The target was a four-helix bundle protein from a Bdellovibrionales bacterium, possibly one domain of a longer chain. The binding site lay on a helical surface mixing acidic, basic and nonpolar side chains, and the binder was a 115-residue nanobody.

Target sequence: MFSHEKFQAYQLSICYWESVLTLLDKIPSGNSVLKDQLIRAASSISLNIAEGCGRLEERDRKRFFAIARGSAMECAAISDLLVRREPSLLDVTEQSKEDLLSIVKILSTVILKRGRGQGRSQGSRGLRG

Starting nanobody: QVQLVESGGGLVQAGGSLRLSCAASGFTDGIDAMAWYRQAPGKEREWVAAIFVADGDTKYADSVKGRFTISRDNAKNTVYLQMNSLKPEDTAVYYCYVSLDRGYWGQGTQVTVSA

This is the structural model for those sequences.
């Protein structure tokens, strides 16, 4: 089992992707630009989480998790735009946005967690001479 | 705890009218949209109408345009559906839906339109 398969944010991103596939079938014609944007942003969540999990350096991992987090926020925004064009999607987009919010919260926690041993001589940092 | 209570359903003859109400309680703020859905026996639930709280914009399914009007009481968290020129095809359980921090559903109210 690859390390990303154990990460809750990745598992939720796969659940979200399943929701997107279902949503795409319900989006009426005339919305191809938003559909394409949603597909790109949604797949980017999972792919960037997996990439981050494969990186050995903590700074690199956080970089990819930040990209995934941004893509999750982009999916939420695309959903808002879709609902205004196609109000019949209100319930299904709301349900899938719950997964997006969970993904954002988990990634934010991991991104903001202070690592030890990263180039911060503390003090360093000023804080340690 | 968020609660949605629908009322106003019933039995009516084709061509008649009904007004549905949905009172929302158990929250402090943050309603984004309020909507009505319906589900006829053996069919999937379908969207009927929505009102977006920020700008008051209203939207309707093609099957009800010109016959149904969604409105909201600004002093209360209550949404209404005025249903005119009812047809037997409008027979369904009607559900109130409220978009807050997540989506919430009412218990449903039966509307039956006889020929």
């Amino acid at each position: 089992m690859f390390s990303h398969e154990k990460f809750q944010a990745y598992q939720l991103s796969i659940c979200y992707w399943e929701s997107v596939l279902t949503l795409l079938d319900k989006i009426p014609s005339g919305n191809s630009v938003l559909k394409d944007q949603l597909i790109r942003a949604a797949s980017s969540i999972s792919l960037n989480i997996a990439e981050g999990c494969g990186r050995l350096e903590e700074r690199d991992r956080k970089r990819f998790f930040a990209i995934a987090r941004g893509s999750a926020m982009e999916c939420a925004a695309i959903s808002d735009l879709l609902v205004r064009r196609e109000p019949s999607l209100l319930d299904v987009t709301e349900q899938s946005k719950e997964d997006l919010l969970s993904i954002v919260k988990i990634l934010s926690t991991v991104i903001l967690k202070r690592g030890r041993g990263q180039g911060r001589s503390q003090g360093s940092r000023g804080l340690r001479g | 705890q968020v609660q949605l209570v629908e009322s106003g359903g019933g039995l009516v003859q084709a061509g008649g009218s009904l007004r549905l109400s949905c009172a929302a309680s158990g929250f402090t703020d943050g309603i984004d949209a309020m909507a009505w859905y319906r589900q006829a026996p053996g069919k999937e639930r379908e969207w009927v109408a929505a009102i977006f709280v920020a700008d008051g914009d209203t939207k309707y399914a093609d099957s009800v345009k010109g016959r149904f009007t969604i409105s909201r009481d600004n002093a209360k968290n209550t949404v209404y559906l005025q249903m005119n020129s009812l047809k037997p095809e409008d027979t369904a359980v009607y559900y109130c839906y409220v978009s807050l921090d997540r989506g919430y559903w009412g218990q449903g109210t039966q509307v039956t339109v006889s020929a």

All structures and binding outcomes here were computed, and none was measured. Residues are numbered sequentially along each chain, without an antibody scheme. Mutations always refer to the nanobody, and each trial was compared with the parent sequence, the best design up to then.

## Trial 1

A35G, R102F and G103R were combined. A35 in CDR1 had grazed target L90. In CDR3, R102 had formed a salt bridge with target E98, and G103 had brushed E94 and E98. By the model's reckoning, the variant was a far weaker binder than the starting parent sequence. No reliable pose emerged. Losing the salt bridge or crowding position 103 could have contributed.

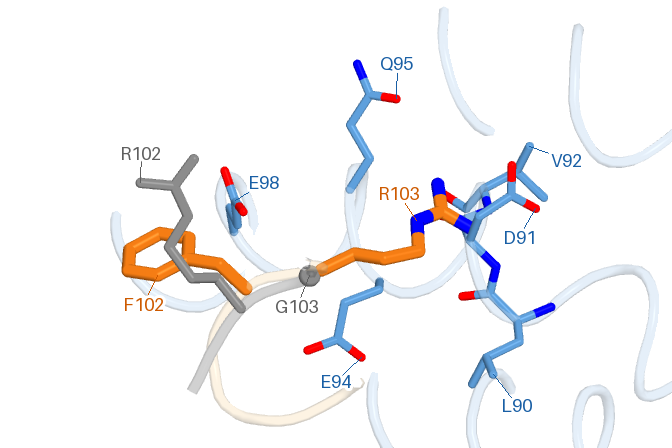
G103R and R102F overlaid on the parent pose near target D91, E94, Q95 and E98, with old side chains gray, new ones orange and target residues blue. Dashes in these pictures mark polar contacts in a single prediction; the text counts only contacts that most of the models share.

## Trial 2

G103R was joined by K59L and Y97I. K59 in CDR2 had rested on target P87, and Y97 in CDR3 on L90, D91 and E94. With these mutations, the target was predicted to be held much more weakly. The complex could not be modeled confidently. Isoleucine lacks tyrosine's broad ring and hydroxyl, but any of the changes might have mattered.

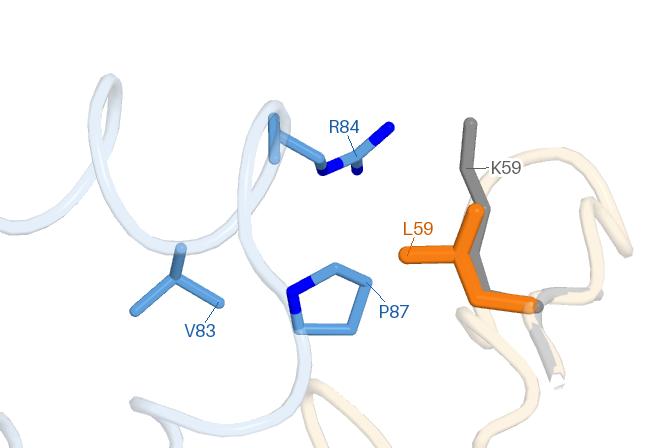
K59L overlaid on the parent pose near target V83, R84 and P87.

## Trial 3

K59Y replaced the lysine lying against target P87, while G103R again replaced the glycine near E94 and E98. Recognition of the target was expected to deteriorate, and the pose was uncertain. Arginine might seem suited to these acidic neighbors, yet every variant carrying G103R had fallen behind, although it was never tested alone.

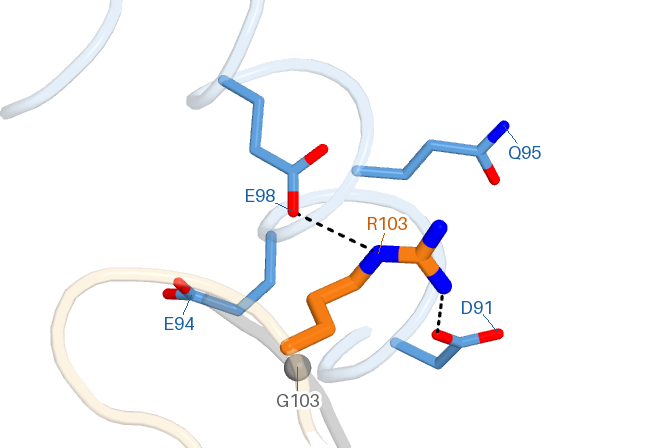
G103R near target D91, E94, Q95 and E98.

## Trial 4

F52L shrank the CDR2 ring that packed against target V83 and R84, and R102A removed the side chain paired with E98. When both were introduced, the modeled complex was far weaker, with no dependable pose. Giving up aromatic surface and a charge pair together may have left too little grip.

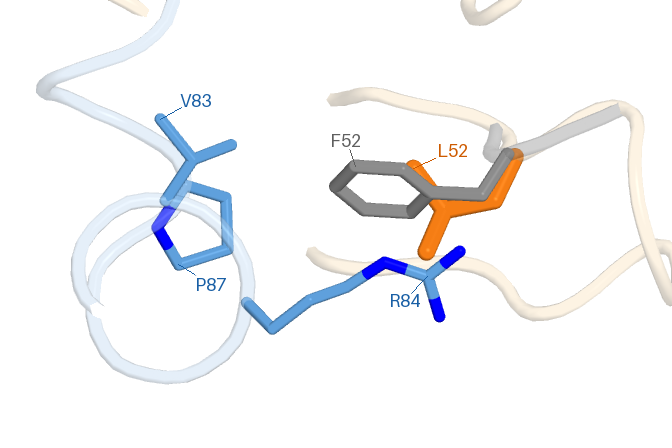
F52L overlaid on the parent pose near target V83, R84 and P87.

## Trial 5

Y97T alone replaced the tyrosine spanning target L90, D91 and E94. In the model, it appeared to impair binding severely. No convincing pose remained. Threonine keeps a hydroxyl but is probably too short to cover that surface.

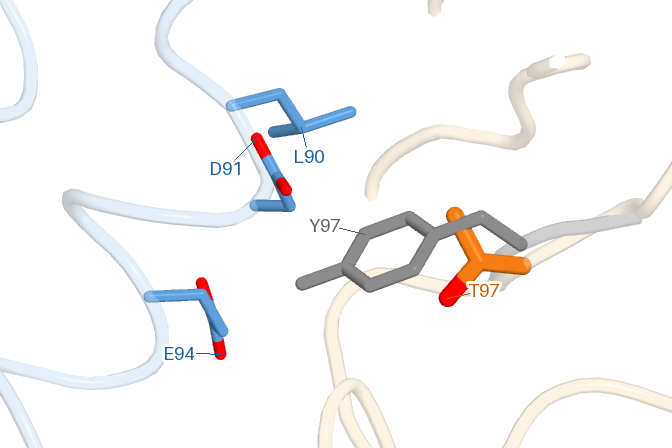
Y97T overlaid on the parent pose near target L90, D91 and E94.

## Trial 6

F52W enlarged the ring lying against target V83 and R84. By the model's reckoning, this variant was a stronger binder, and it became the parent sequence. W52 kept the same partners, while binder D57 gained a salt bridge with R84 and binder A33 stopped packing on L90. The broader indole probably covered the valine and the arginine side chain better.

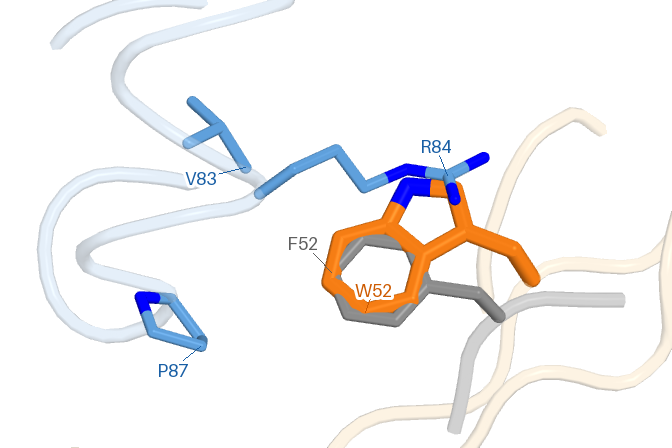
F52W beside target V83, R84 and P87.

## Trial 7

W52F restored the smaller ring at target V83 and R84, and S99N replaced a CDR3 serine hydrogen-bonded to E94. The target was predicted to be held far more weakly, with no trustworthy pose. Since the starting design had docked with F52, the bulkier asparagine probably added to the cost of losing tryptophan.

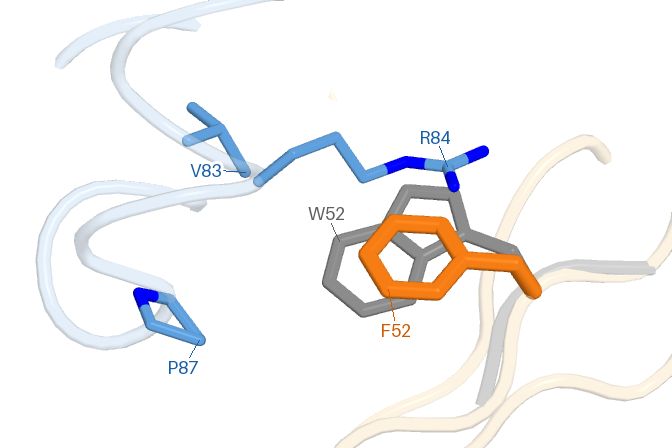
W52F overlaid on the parent pose near target V83, R84 and P87.

## Trial 8

D55E and D57E lengthened the CDR2 aspartates that formed salt bridges with target R84, and G103S replaced the glycine near E94 and E98. Recognition was expected to continue essentially unaltered, so the parent stayed. E55 kept its bridge, E57 lost steady contact, S103 only skimmed the target, and binder A33 returned to L90. The bridge from position 57 thus looked dispensable.

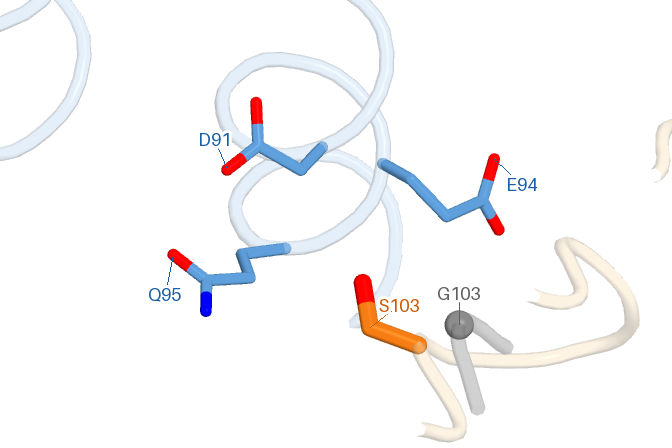
G103S near target D91, E94 and Q95.

## Trial 9

Y97T, removing the ring over target L90, D91 and E94, was tried again with W52 present. The predicted complex was far weaker and again lacked a credible pose. Better binding in CDR2 apparently could not replace the tyrosine.

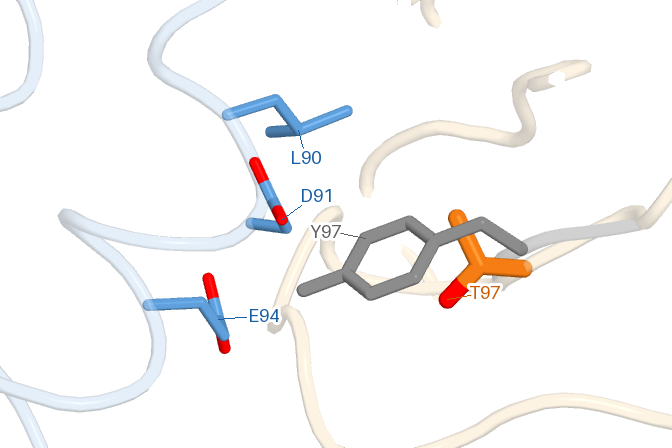
Y97T overlaid on the parent pose near target L90, D91 and E94.

## Trial 10

D55T removed a carboxylate paired with target R84. The mutation appeared to impair modeled binding. T55 made only glancing contact with the arginine. Together with the tolerated glutamate in trial 8, this suggested that negative charge mattered more here than exact length.

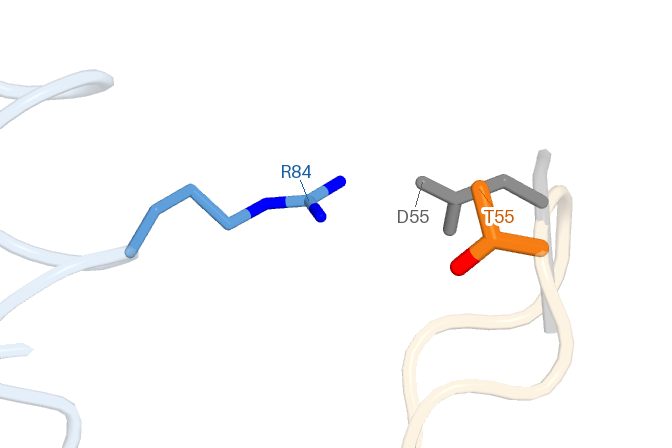
D55T beside target R84.

## Trial 11

D101N and G103P altered CDR3, where D101 had grazed target E94 and G103 had grazed E94 and E98. By the model's reckoning, the variant was about as good a binder as the parent, which was retained. P103 packed against E94 and Q95, N101 brushed E94 and L101, and binder R102 gained a backbone hydrogen bond to E94. The added contacts did not explain the flat result.

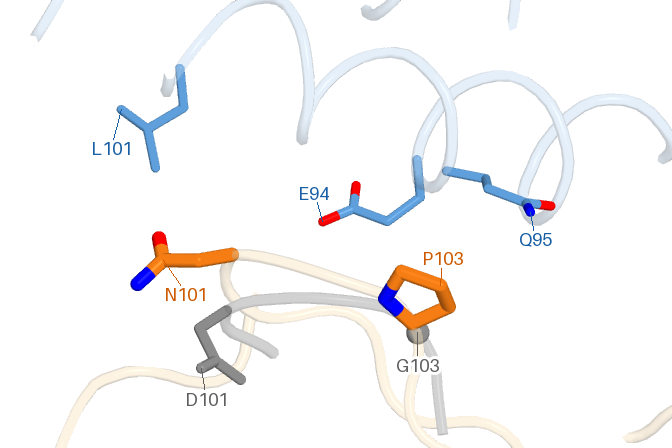
G103P and D101N near target E94, Q95 and L101.

## Trial 12

W52D replaced the ring on target V83 and R84, and Y97R replaced the ring on L90, D91 and E94. The target was expected to be held much more weakly, and no reliable pose was found. Both new charges complemented nearby target charges, but that apparently could not substitute for aromatic packing.

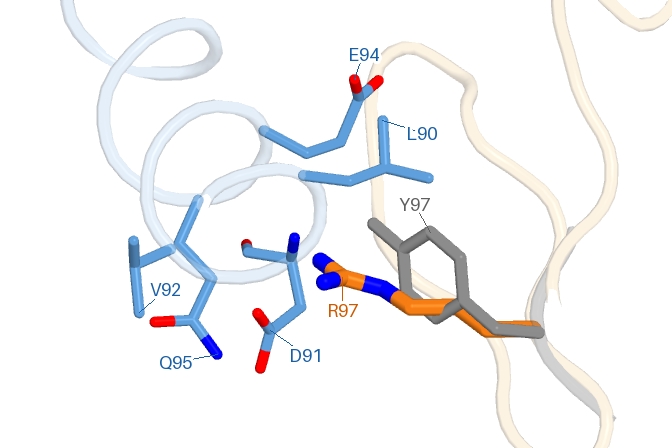
Y97R overlaid on the parent pose near target L90, D91 and E94.

## Trial 13

W52T shortened the side chain against target V83 and R84, while R102H replaced the arginine resting on E98. Predicted recognition deteriorated sharply, leaving the pose unresolved. Lost ring surface was a plausible cause, though the histidine may have contributed.

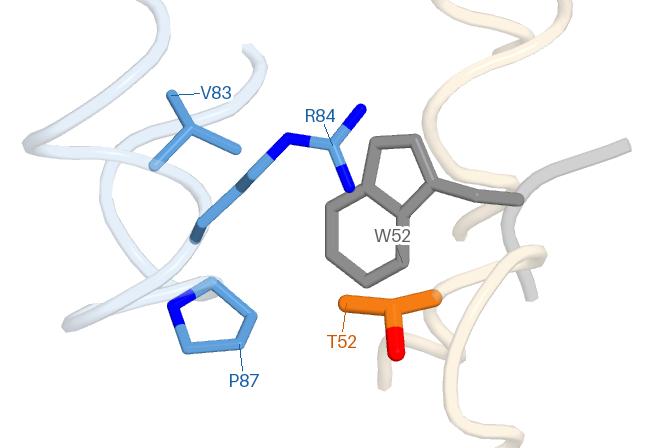
W52T near target V83, R84 and P87.

## Trial 14

A54I enlarged a CDR2 residue with no steady target contact. When it was introduced, the modeled complex was little different, and the parent was kept. I54 only just reached target R84, probably too far out on the rim to bury useful surface.

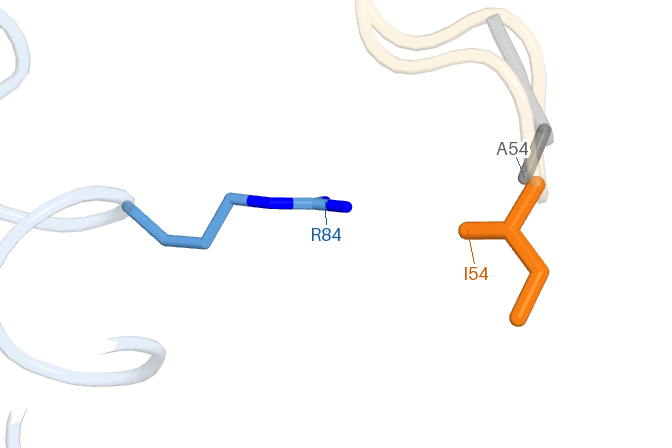
A54I near target R84.

## Trial 15

Y97A cut the side chain over target L90, D91 and E94 down to a methyl group. The model indicated greatly impaired binding and gave no firm pose. As with threonine, the missing ring was the likely reason.

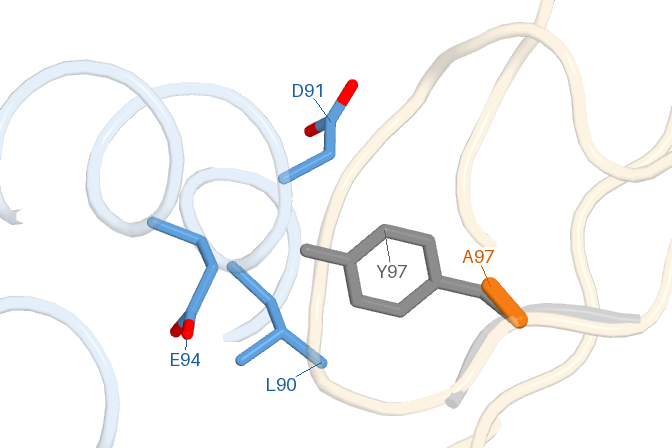
Y97A overlaid on the parent pose near target L90, D91 and E94.

## Trial 16

D57M removed a salt bridge to target R84, and D101N and G103P again replaced residues lightly touching the E94 region. By the model's reckoning, this was a stronger binder, and all three mutations entered the parent sequence.

M57 only brushed R84, but binder K59 now packed against it. N101 made backbone hydrogen bonds with E94 and E98 and rested on L101, while P103 packed against E94 and Q95. Binder S99 also packed against E94, and R102 gained a backbone hydrogen bond to it. Removing an acid and stiffening the loop may have helped CDR3 settle on this acidic patch. That pair had been neutral in trial 11, however, so the gain seemed to need D57M, which was never tested alone.

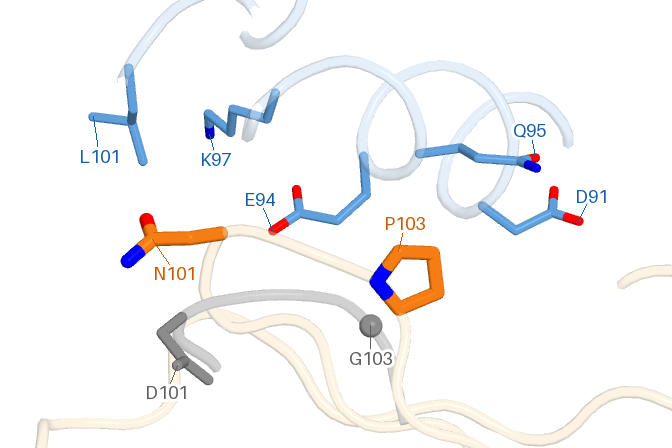
D101N and G103P near target E94, Q95, K97 and L101.

## Trial 17

Y97N replaced the ring now lying on target L90 and D91, and L100G replaced a CDR3 residue whose backbone hydrogen-bonded to E94. The target was predicted to be held more weakly. N97 merely grazed L90, and G100 grazed K97. Binder Y37 lost its hydrogen bond to the D91 side chain, and N101 and R102 lost theirs to E94. Less packing and a more flexible loop may both have unsettled CDR3.

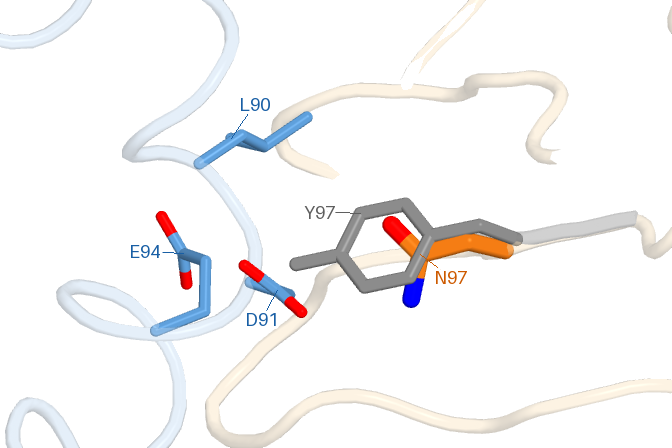
Y97N near target L90, D91 and E94.

## Trial 18

A50V enlarged a CDR2 residue just touching target L90, and S99A removed the hydroxyl bonded to E94. Recognition was expected to improve, and both mutations were kept. V50 lightly touched P87 and L90, and A99 still packed against E94. Binder Y97 gained a hydrogen bond to the D91 side chain as Y37 lost one. Binder K59 stopped packing on R84, and binder D32 came near the like-charged D80. A snugger nonpolar fit was possible, but these mixed changes did not clearly explain the gain.

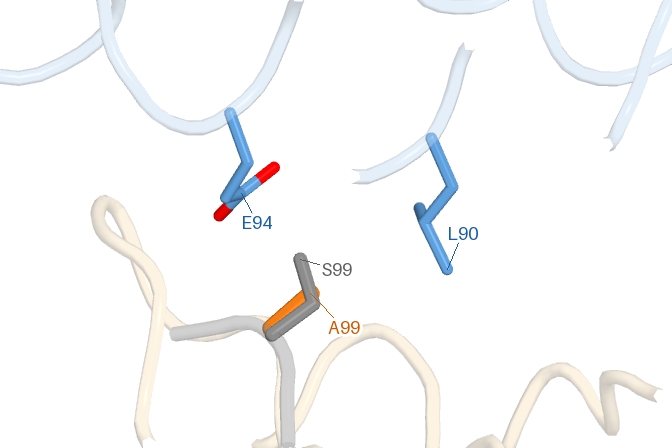
S99A near target L90 and E94.

## The resulting design

The best design came from trial 18 and carried A50V, F52W, D57M, S99A, D101N and G103P. It was predicted to bind far better than the start, with a confidently modeled interface.

Final sequence: QVQLVESGGGLVQAGGSLRLSCAASGFTDGIDAMAWYRQAPGKEREWVAVIWVADGMTKYADSVKGRFTISRDNAKNTVYLQMNSLKPEDTAVYYCYVALNRPYWGQGTQVTVSA

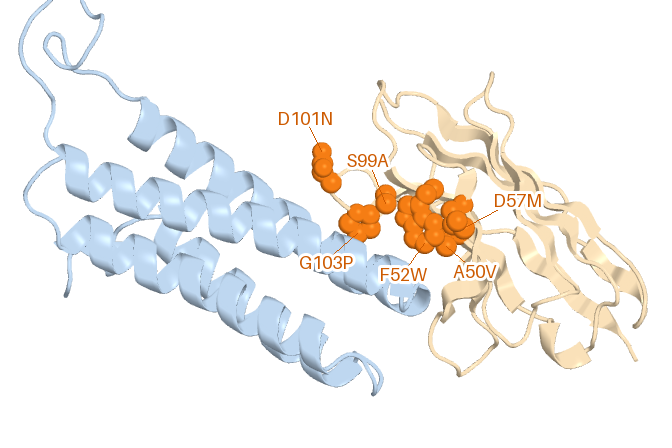
The final complex, with the target pale blue, the binder pale orange and mutated side chains as orange spheres.

## What the target favored

The predictions favored aromatic side chains at two binder positions: tryptophan at 52 against target V83 and R84, and tyrosine at 97 against L90 and D91. An acid at 55 served to pair with R84. In the framework, W47 covered target P87 and S88, and Y37 and W105 met D91, although none of these was varied.

Along target E94 to L101, the favored CDR3 relied on backbone hydrogen bonds from positions 100 to 102, with a small residue at 99, neutral asparagine at 101, arginine at 102 and proline at 103. These preferences came from combined mutations, as did M57 and V50, so they were less certain.

The predictions argued against shrinking either ring, trading the rings for complementary charges, or removing the acid at 55. Variants with asparagine at 99, arginine at 103, or replacements for K59 or R102 also fared poorly, though always alongside other mutations.